The target is chloroplastic FAD synthetase 1 (RIBF1) of Arabidopsis thaliana, possibly a single domain of it: AEGLSPVAGGIVALGKFDALHIGHRELAIQAARIGTPYLLSFVGLAEVLGWKPRAPIVAKCDRKRVLSSWASYCGNIAPVEFEIEFASVRHLNPQQFVEKLSRELRVCGVVAGENYRFGYRASGDASELVRLCKDFGISAYIINSVMDKNQVSVNTEEEDSKSKERGQVSSTRVRHALAAGDVRYVTELLGRPHRVISRTRTQDLTSKRGRISLQTSSLLNLPPGNGVYKACSLIVGDKHPISCKVIVDTSNLYIETEEERFHNSDESQEFQLLGIEFG

The starting binder is a nanobody of 123 residues: ELQLVESGGGLVQAGGSLTVSCAASGFTFSDYAMGWSRQAPGKERELVAAITYGGSTYYADTVKGRFTISRDNAKNTLYLQMNSLKPEDTAMYYCAAKPSYWSYDLSDDFDYWGQGTQVTVSG

Computed backbone of the complex, before any changes:
Amino acid sequence: AEGLSPVAGGIVALGKFDALHIGHRELAIQAARIGTPYLLSFVGLAEVLGWKPRAPIVAKCDRKRVLSSWASYCGNIAPVEFEIEFASVRHLNPQQFVEKLSRELRVCGVVAGENYRFGYRASGDASELVRLCKDFGISAYIINSVMDKNQVSVNTEEEDSKSKERGQVSSTRVRHALAAGDVRYVTELLGRPHRVISRTRTQDLTSKRGRISLQTSSLLNLPPGNGVYKACSLIVGDKHPISCKVIVDTSNLYIETEEERFHNSDESQEFQLLGIEFG
Amino acid sequence: ELQLVESGGGLVQAGGSLTVSCAASGFTFSDYAMGWSRQAPGKERELVAAITYGGSTYYADTVKGRFTISRDNAKNTLYLQMNSLKPEDTAMYYCAAKPSYWSYDLSDDFDYWGQGTQVTVSG
Repeated sequence: AEGLSPVAGGIVALGKFDALHIGHRELAIQAARIGTPYLLSFVGLAEVLGWKPRAPIVAKCDRKRVLSSWASYCGNIAPVEFEIEFASVRHLNPQQFVEKLSRELRVCGVVAGENYRFGYRASGDASELVRLCKDFGISAYIINSVMDKNQVSVNTEEEDSKSKERGQVSSTRVRHALAAGDVRYVTELLGRPHRVISRTRTQDLTSKRGRISLQTSSLLNLPPGNGVYKACSLIVGDKHPISCKVIVDTSNLYIETEEERFHNSDESQEFQLLGIEFG
Repeated sequence: ELQLVESGGGLVQAGGSLTVSCAASGFTFSDYAMGWSRQAPGKERELVAAITYGGSTYYADTVKGRFTISRDNAKNTLYLQMNSLKPEDTAMYYCAAKPSYWSYDLSDDFDYWGQGTQVTVSG
């Protein structure tokens, strides 16, 4: 209202960035090659469309950490996420959206994937984005899909390469790999270990006989499928990660560690954010 | 109560044709992009085709020219016509939906899935 938008003069990656996977990272990398990189995200869809909310792949409170980790790929400038309420754009056609990007948000350019769709009833596609951006004086760059690389086995060349076909990296593929408990593959798709965040009562952070018990209802994002995960890290506040084993079942998540007590820099708070990295 | 129910799967000879369908209910069909994914035993799930409300489509390279996705918005039904079937098309085929997030990659981030219908290509 009083000034320019937070993304004015920047290069905005367009899409839905639920996973922040390596395909999403590529969009940010390409934006950073052109100018100041931003990700444009839409919020509030479930309420407007009447769908039941689903657990996100990346916890909202953890998104900034993930984006900060991309700085080394982006010329030491971490991309910044800008959120738009879906209700405020729901009715716009593709031209009206590009006009908003140009005149209201004042972006200099956009990056989008080759299968990008936008606007009312998804009436706009990547080629229409390029055409409209030219009409409104915004640069537009269409980026090829990132493919899942043909993997040589992580353990041996004799490990079953048949279990993983090459294909497009996608949030859908991340979700299926998580459900299968394949946290190593999830790491490859995300370009980082998967981190699950729990909002936990401070009193529940006390390990009893080396075990912390959490309800899955306290998790802010999608855990891997039921199973035992031996090579995990527990993150409490700013402290050094603690090696742990994690057991996931339908109702509970159990964290087993050699530490008897956990010391938290924010012990005065009723709740703490607890990070659990798989893999 | 969102529901996606696939049907039409079965056994077919190589080179043959088959149509699978998906009945959708519990949501406003026209607000959603729809798709078909498949998963063969021991393999990762693969998006085969997707279609927007307005008819804009995506196809995986492995099926281009052989498969056709379509939707009947009045009947809340999604179709996949599969021609020139090959043994490697053998898989469980899943109906998928995602909200038209208004700004998204058509080939990514499907939120909702049916239970699947088996297609087996012998030959």

The site centres on a hydrophobic pocket lined by target Phe42, Phe86, Val89, Leu92 and Phe97, which receives the nanobody's CDR3. Beside it, the target loop from Asn115 to Ala122 meets both CDR2 and CDR3. Target Leu49 and Trp51 face CDR1, while the target stretch from Gln168 to His176 faces the end of CDR3 and the framework.

All structures here, and all verdicts on whether binding improves, weakens or holds, are computed rather than measured. Numbering is sequential along each chain and follows no antibody scheme. Target residues are labelled as such, and all others belong to the binder. Each variant is built on the best design so far, called the incumbent.

The first variant combines p.Lys98Gly and p.Ser103Gly in CDR3. Lys98 has no stable contact, while Ser103 rests against target Phe42 and hydrogen-bonds to target Tyr116. The likely effect is that binding gets neither stronger nor weaker, so the starting design remains the incumbent. Gly103 forms a backbone hydrogen bond with target Lys16, which may offset the loss of the serine's contacts.

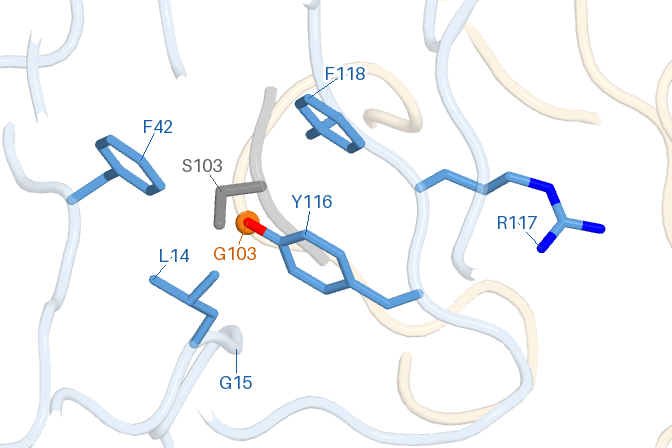
The p.Ser103Gly site is shown with target Phe42 and Tyr116, with the old side chain gray, the new residue orange and target residues blue. The close-ups each come from a single predicted structure, whose polar contacts are dashed; the text follows the consensus of the predictions, so the two can differ.

Next come p.Phe27Ser in CDR1, p.Thr52Ile in CDR2 and p.Trp102Ala in CDR3. Phe27 has no regular partner, Thr52 touches target Arg117 and Ala122, and Trp102 fills the pocket. With these in place, predicted binding is weaker than for the incumbent. Ile52 keeps only target Ala122, and Ala102 reaches only target Phe42 and Phe118. A methyl group cannot fill the space of an indole, so the emptied pocket is a probable cause, though it is not isolated.

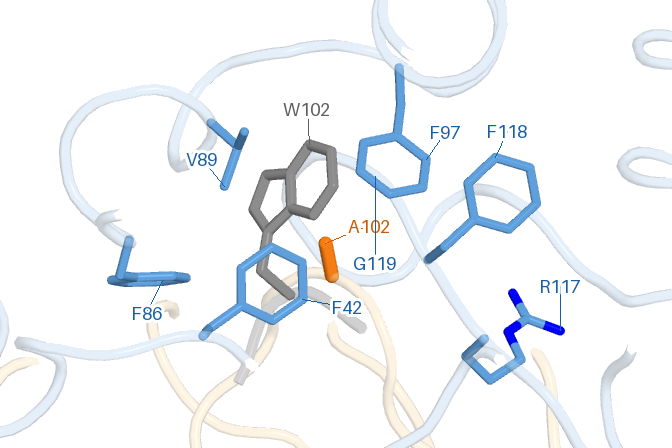
The p.Trp102Ala site is shown among target Phe42, Phe86, Val89 and Phe97.

Here p.Ser103Gly, p.Tyr104Phe and p.Phe110Trp are examined, all in CDR3. Ser103 contacts target Phe42 and Tyr116, Tyr104 lies against target Arg117 and Ala122, and the backbone of Phe110 bonds to target Thr172. Modelled binding is slightly enhanced, and this variant becomes the incumbent. Gly103 only grazes its surroundings, Phe104 keeps the tyrosine's contacts, and Trp110 adds a backbone bond to target Arg54. The tyrosine hydroxyl appears dispensable, but no single substitution can be credited.

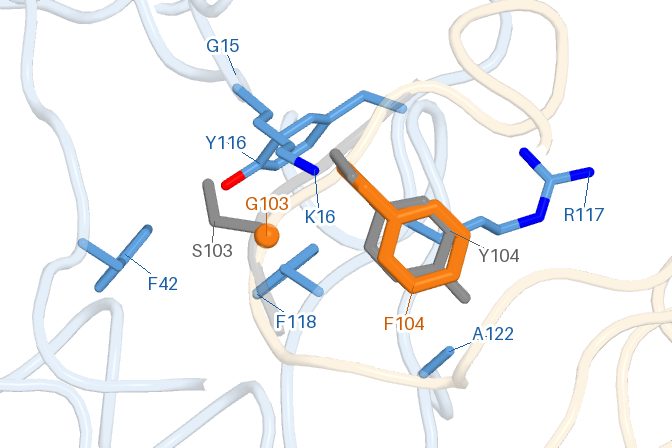
Substitutions p.Ser103Gly and p.Tyr104Phe appear beside target Phe42, Tyr116, Arg117 and Ala122.

Now consider p.Gly35Ser in CDR1, p.Tyr53Ser in CDR2 and p.Asp108Glu in CDR3. Gly35 has no lasting contact, Tyr53 leans on target Arg121, and Asp108 hydrogen-bonds to target His21, His24 and Ser171. Given these substitutions, computed binding drops, and the incumbent stays. Glu108 preserves those bonds, but Ser53 scarcely reaches target Arg121, and Trp102 loses target Leu92. Looser packing may be responsible.

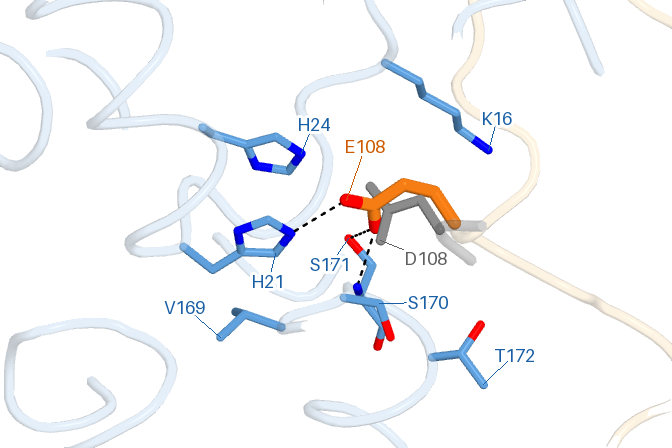
The p.Asp108Glu site is drawn with target His21, His24, Ser170 and Ser171.

Another variant joins p.Tyr53Ser to p.Ser100Thr and p.Trp110Phe in CDR3. Tyr53 touches target Arg121, Ser100 has no steady partner, and the Trp110 backbone bonds to target Arg54 and Thr172. The variant's predicted affinity decreases, and it is set aside. Ser53 and Thr100 both meet target Arg121, but Phe110 disengages and framework contacts with target Arg173, His176 and Tyr185 are lost. Losses on one flank seem to outweigh gains on the other.

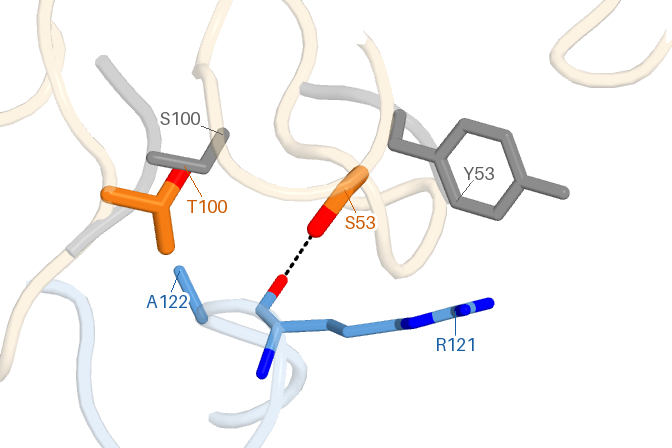
Substitutions p.Ser100Thr and p.Tyr53Ser are shown near target Arg121 and Ala122.

The single substitution p.Asp108Leu removes the carboxylate that bonds to target His21, His24 and Ser171. It pushes modelled binding essentially nowhere, and the incumbent is kept. Leu108 settles against target Gln168 and Ser170, while framework Glu44 gains a salt bridge to target Arg173. The aspartate's bonds therefore look replaceable, perhaps because they do little more than repay the cost of stripping water from a charge.

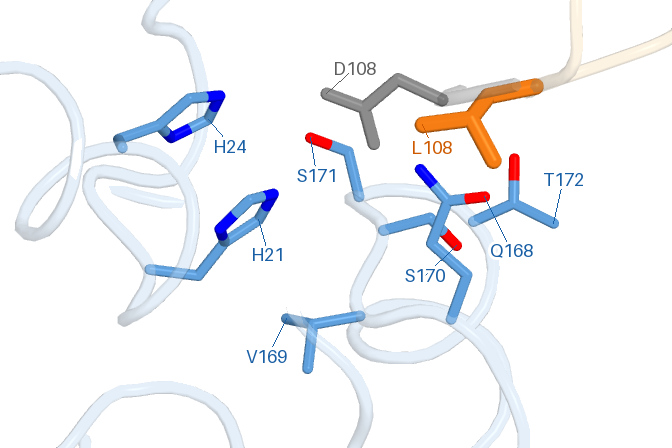
The p.Asp108Leu site appears with target His21, His24, Gln168 and Ser170.

Take p.Lys98Gly together with p.Trp110Phe. Lys98 has no stable contact, and Trp110 bonds through its backbone to target Arg54 and Thr172. The likely effect is that binding gets slightly weaker, so neither is adopted. Gly98 brushes target Trp51, and Phe110 retains only the bond to target Thr172. The missing bond to target Arg54 may account for the small difference.

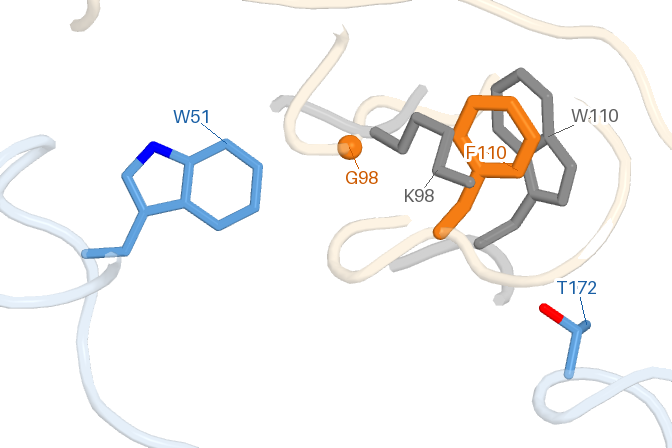
Substitutions p.Trp110Phe and p.Lys98Gly are drawn with target Trp51 and Thr172.

The next variant carries p.Tyr53Ser, p.Gly54Glu and p.Trp110Phe. Tyr53 lies on target Arg121, its CDR2 neighbour Gly54 has no regular partner, and Trp110 bonds to target Arg54 and Thr172. With these in place, expected binding is far weaker than for the incumbent. Ser53 and Glu54 both contact target Arg121, but Ser56 loses its bond to target Arg117 and Phe110 lacks the one to target Arg54. Glycine permits backbone angles that other residues resist, so replacing it may distort CDR2, although the other substitutions could contribute.

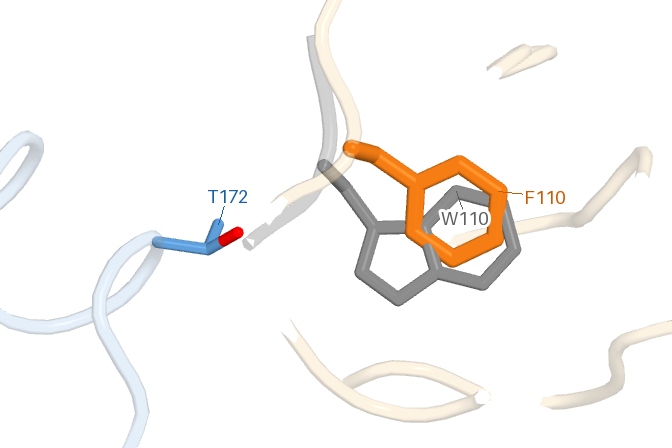
The p.Trp110Phe site is shown beside target Thr172.

Here p.Ser30Asp and p.Asp31Tyr in CDR1 are examined with p.Ser107Thr in CDR3. In the incumbent, neither Ser30 nor Asp31 holds a contact, and Ser107 hydrogen-bonds to target Asn115 and Gln168. Predicted binding is enhanced, and all three are carried forward. Tyr31 lies against target Leu49 and Trp51 and hydrogen-bonds to target Arg90. Thr107 keeps the serine's bonds and adds packing on target Asn115, while Asp30 remains free. Tyrosine plausibly helps by offering a ring to a hydrophobic patch and a polar group to its edge, but it is not tested alone.

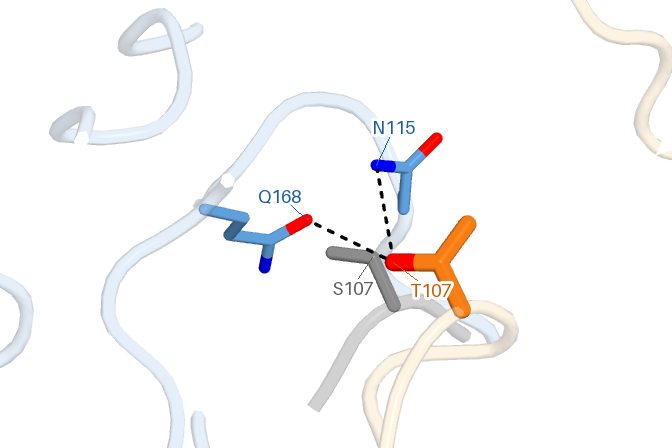
The p.Ser107Thr site appears with target Asn115 and Gln168.

Now p.Thr52Arg is paired with p.Trp102Tyr. Thr52 touches target Ala122 and bonds to its backbone, and Trp102 occupies the pocket. Given this pair, computed binding drops sharply, and the incumbent stands. The binder cannot be placed reliably, so its new contacts are unknown. Arginine may crowd the target loop, and tyrosine may be too small and polar for the pocket.

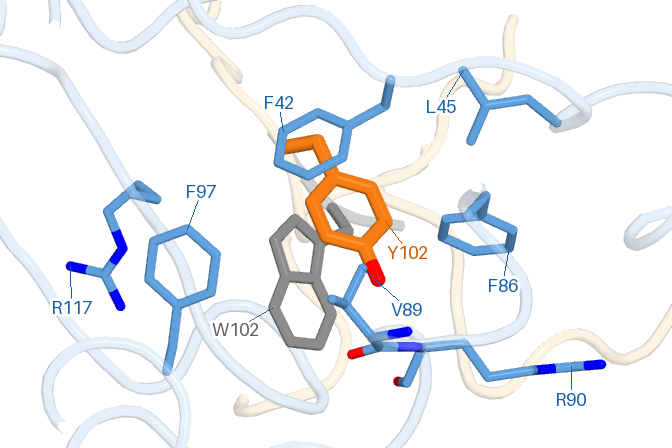
The p.Trp102Tyr site is drawn with target Phe42, Phe86, Val89 and Phe97.

Substitutions p.Tyr31Gln, p.Gly54Gln, p.Leu106Gln and p.Asp108Phe span all three CDRs. Tyr31 contacts target Leu49, Trp51 and Arg90. Gly54 and Leu106 make backbone bonds with target Arg121 and Asn115, respectively, and Asp108 now bonds to target Ser170, Ser171 and Thr172. The variant's predicted affinity decreases greatly, and it is discarded. No trustworthy arrangement of the complex emerges, so contacts cannot tell us which change matters.

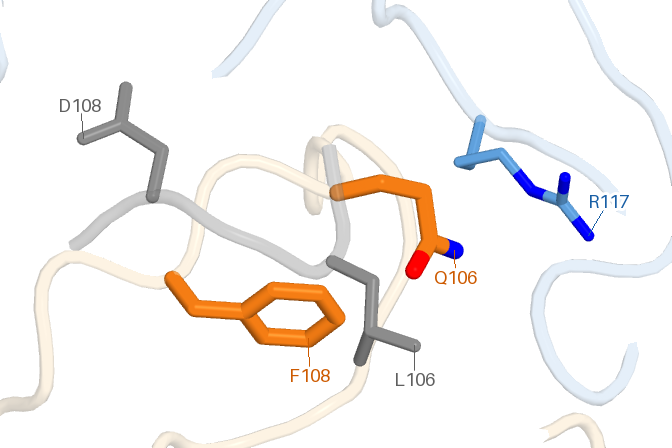
Substitutions p.Asp108Phe and p.Leu106Gln are shown with target Arg117, the old binder overlaid on the new pose.

Consider p.Tyr53Ser, p.Ser100Asn, p.Thr107Ser, p.Asp108Glu and p.Trp110Phe together. Tyr53 rests on target Arg121, Thr107 bonds to target Asn115 and Gln168, and Asp108 bonds to target Ser170 through Thr172. Ser100 and Trp110 only skim target Trp51 and Thr172, respectively. Basically, this set pushes modelled binding upward, giving a new incumbent. Ser53 hydrogen-bonds with target Arg121, which also gains a salt bridge from Asp30, and Asn100 bonds to target Lys16. Ser107 keeps its partners, Glu108 lies against target Ser170, and Phe110 makes only glancing contact. Since p.Tyr53Ser, p.Asp108Glu and p.Trp110Phe also occur in losing variants, context seems to matter. A small residue at 53 may let target Arg121 reach Asp30, which those variants lack.

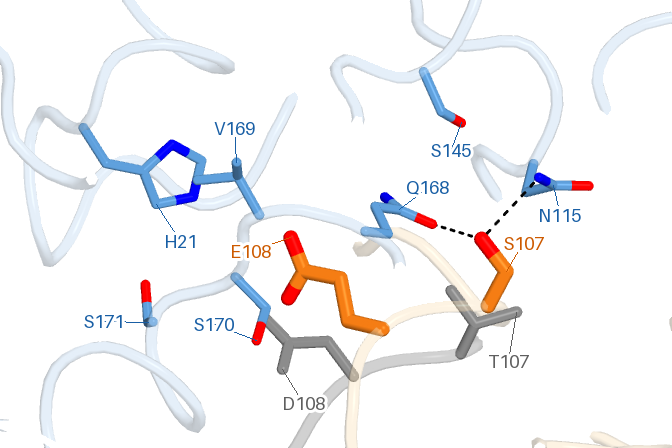
Substitutions p.Asp108Glu and p.Thr107Ser appear with target Asn115, Gln168 and Ser170.

Next, p.Gly35Ser accompanies p.Asn100Tyr. Gly35 has no stable contact, and Asn100 bonds to target Lys16. The likely effect is that binding gets much weaker, so the incumbent remains. Tyr100 trades that bond for contact with target Ala122, and Ser35 finds no partner. Either the ring is too bulky here or the serine disturbs the nanobody's own packing, but both are conjectures.

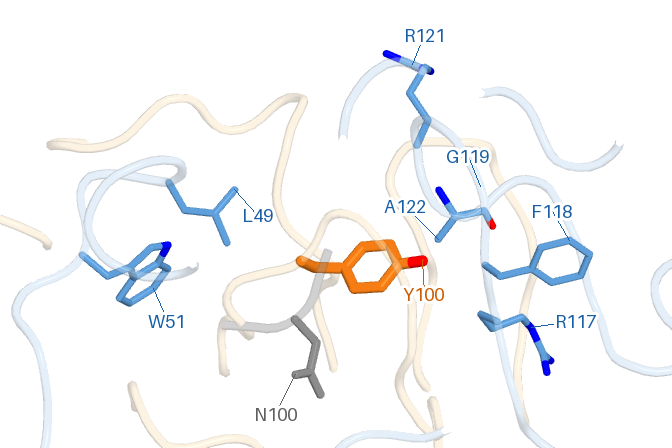
The p.Asn100Tyr site is shown among target Trp51, Arg121 and Ala122.

The pair p.Gly35Ser and p.Asn100Leu alters the same unengaged glycine and the same partner of target Lys16. With these in place, predicted binding is far weaker than for the incumbent. Leu100 just brushes target Trp51 and Ala122, and Ser35 again has no steady contact. Every variant containing p.Gly35Ser so far loses, which suggests an indirect structural cost, though bulk at 100 cannot be separated from it.

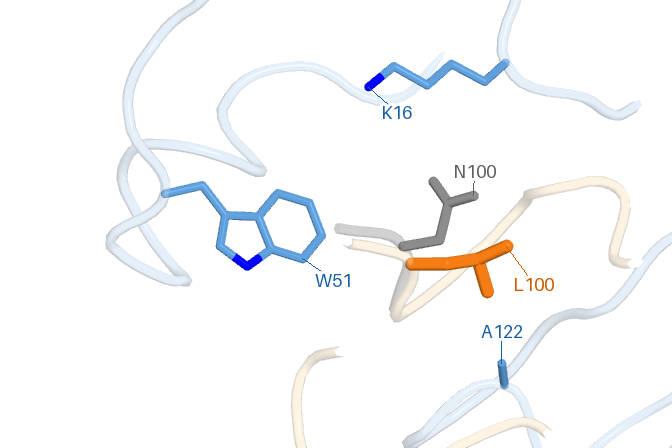
The p.Asn100Leu site is drawn with target Lys16, Trp51 and Ala122.

Here the framework substitution p.Thr62Ser is examined with p.Lys98Arg, p.Asn100Ser and p.Leu106Ile. Thr62 has no regular contact, Lys98 now bonds to target Thr172, Asn100 bonds to target Lys16, and Leu106 meets target Asn115 and Arg117. Computed binding is slightly enhanced, and this variant takes over. Ile106 keeps the leucine's contacts and also presses against target Asn115, and Tyr31 gains a backbone bond to target Trp51. Ser62, Arg98 and Ser100 make little or no contact. A closer fit may explain the gain, and the bond to target Lys16 appears unnecessary.

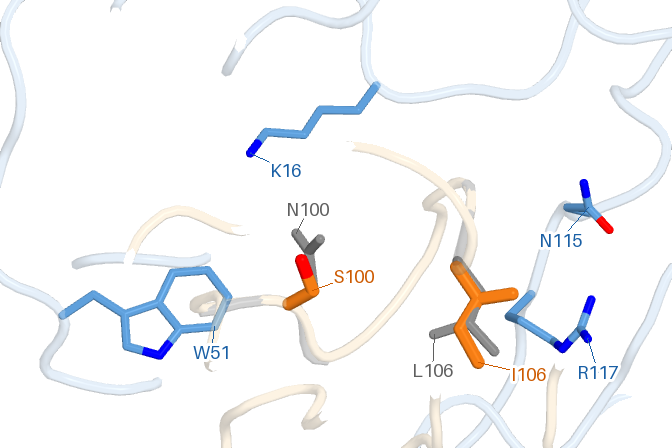
Substitutions p.Leu106Ile and p.Asn100Ser appear with target Lys16, Trp51, Asn115 and Arg117.

Now take p.Arg98Lys and p.Glu108Gln. Arg98 has no lasting partner, and Glu108 lies against target Ser170. Given this pair, expected binding stays level, and the incumbent is retained. Lys98 is likewise free, and Gln108 keeps the same contact. Although Asp109 loses its salt bridge to target Arg173, the result again suggests that position 108 needs no charge.

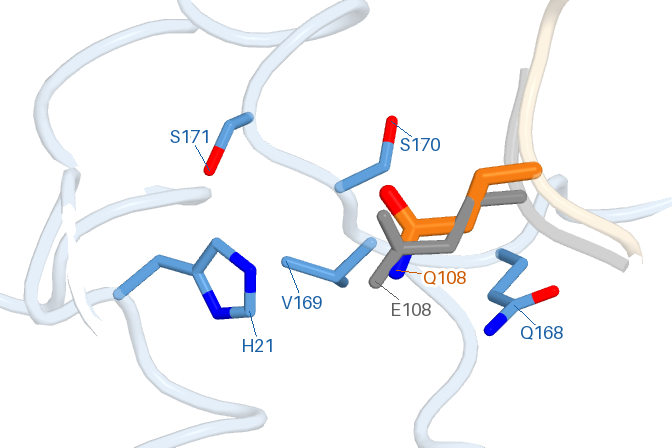
The p.Glu108Gln site is shown with target Gln168, Ser170 and Ser171.

Another pair is p.Thr52Met with p.Asp105Ser. Thr52 fits against target Arg117 and Ala122, bonding to the latter's backbone, while Asp105 in CDR3 touches target Asn115 and bonds to target Gln168. The variant's predicted affinity decreases greatly, and it is rejected. The binder shifts, with Met52 touching only target Ala122, Ser105 hardly reaching its partners, and Tyr31 losing target Trp51. Removing polar anchors from two loops may unseat the wider interface.

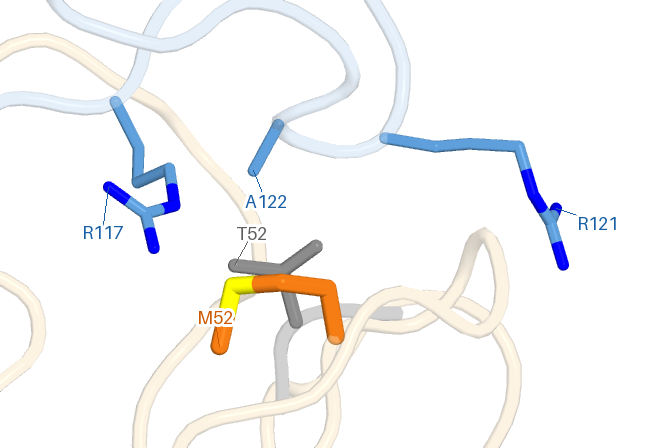
The p.Thr52Met site is drawn with target Arg117, Arg121 and Ala122.

The best design overall is thus the variant that adds p.Thr62Ser, p.Lys98Arg, p.Asn100Ser and p.Leu106Ile. Its interface is modelled with confidence, and its predicted binding is far better than that of the start. It differs from the start at Asp30, Tyr31, Ser53, Ser62, Arg98, Gly103, Phe104, Ile106 and Glu108.

Its sequence is: ELQLVESGGGLVQAGGSLTVSCAASGFTFDYYAMGWSRQAPGKERELVAAITSGGSTYYADSVKGRFTISRDNAKNTLYLQMNSLKPEDTAMYYCAARPSYWGFDISEDFDYWGQGTQVTVSG

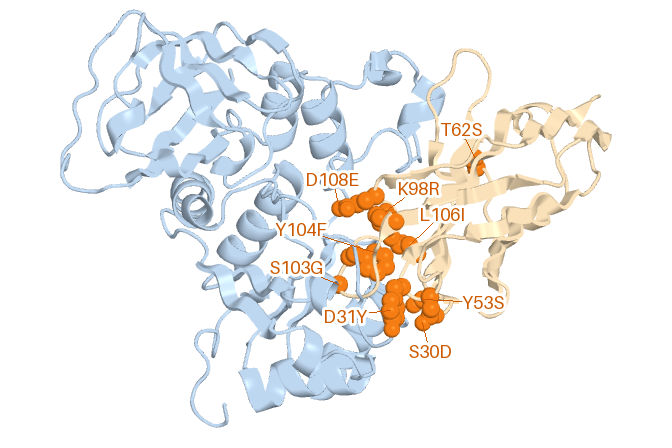
The whole final complex is shown with the target pale blue, the binder pale orange and the side chains that differ from the start as orange spheres.

For this target, the predictions favor tryptophan at binder position 102, filling the pocket around target Phe42, Phe86 and Phe97. They favor a CDR3 backbone that pairs with target Asn115 and Arg117, with a small residue at 103, an aromatic ring at 104 and a branched hydrophobic residue at 106. Polar side chains at 105 and 107 reach target Gln168, and aspartates at 109 and 111 meet target Arg173 and Arg54, although those two are never varied. In CDR1, the favored pair is tyrosine at 31, against target Leu49 and Trp51, and aspartate at 30, near target Arg121. In CDR2, the compact run of Thr52, Ser53 and Gly54 hydrogen-bonds along the target loop. Position 108 is more permissive, accepting aspartate, glutamate, glutamine or leucine.

The predictions disfavor variants that shrink Trp102, enlarge Thr52, replace Gly35 or Gly54, put a bulky residue at 100, or remove the carboxylate at 105. Each of these warnings comes from combined substitutions, so the share owed to any one position remains an inference.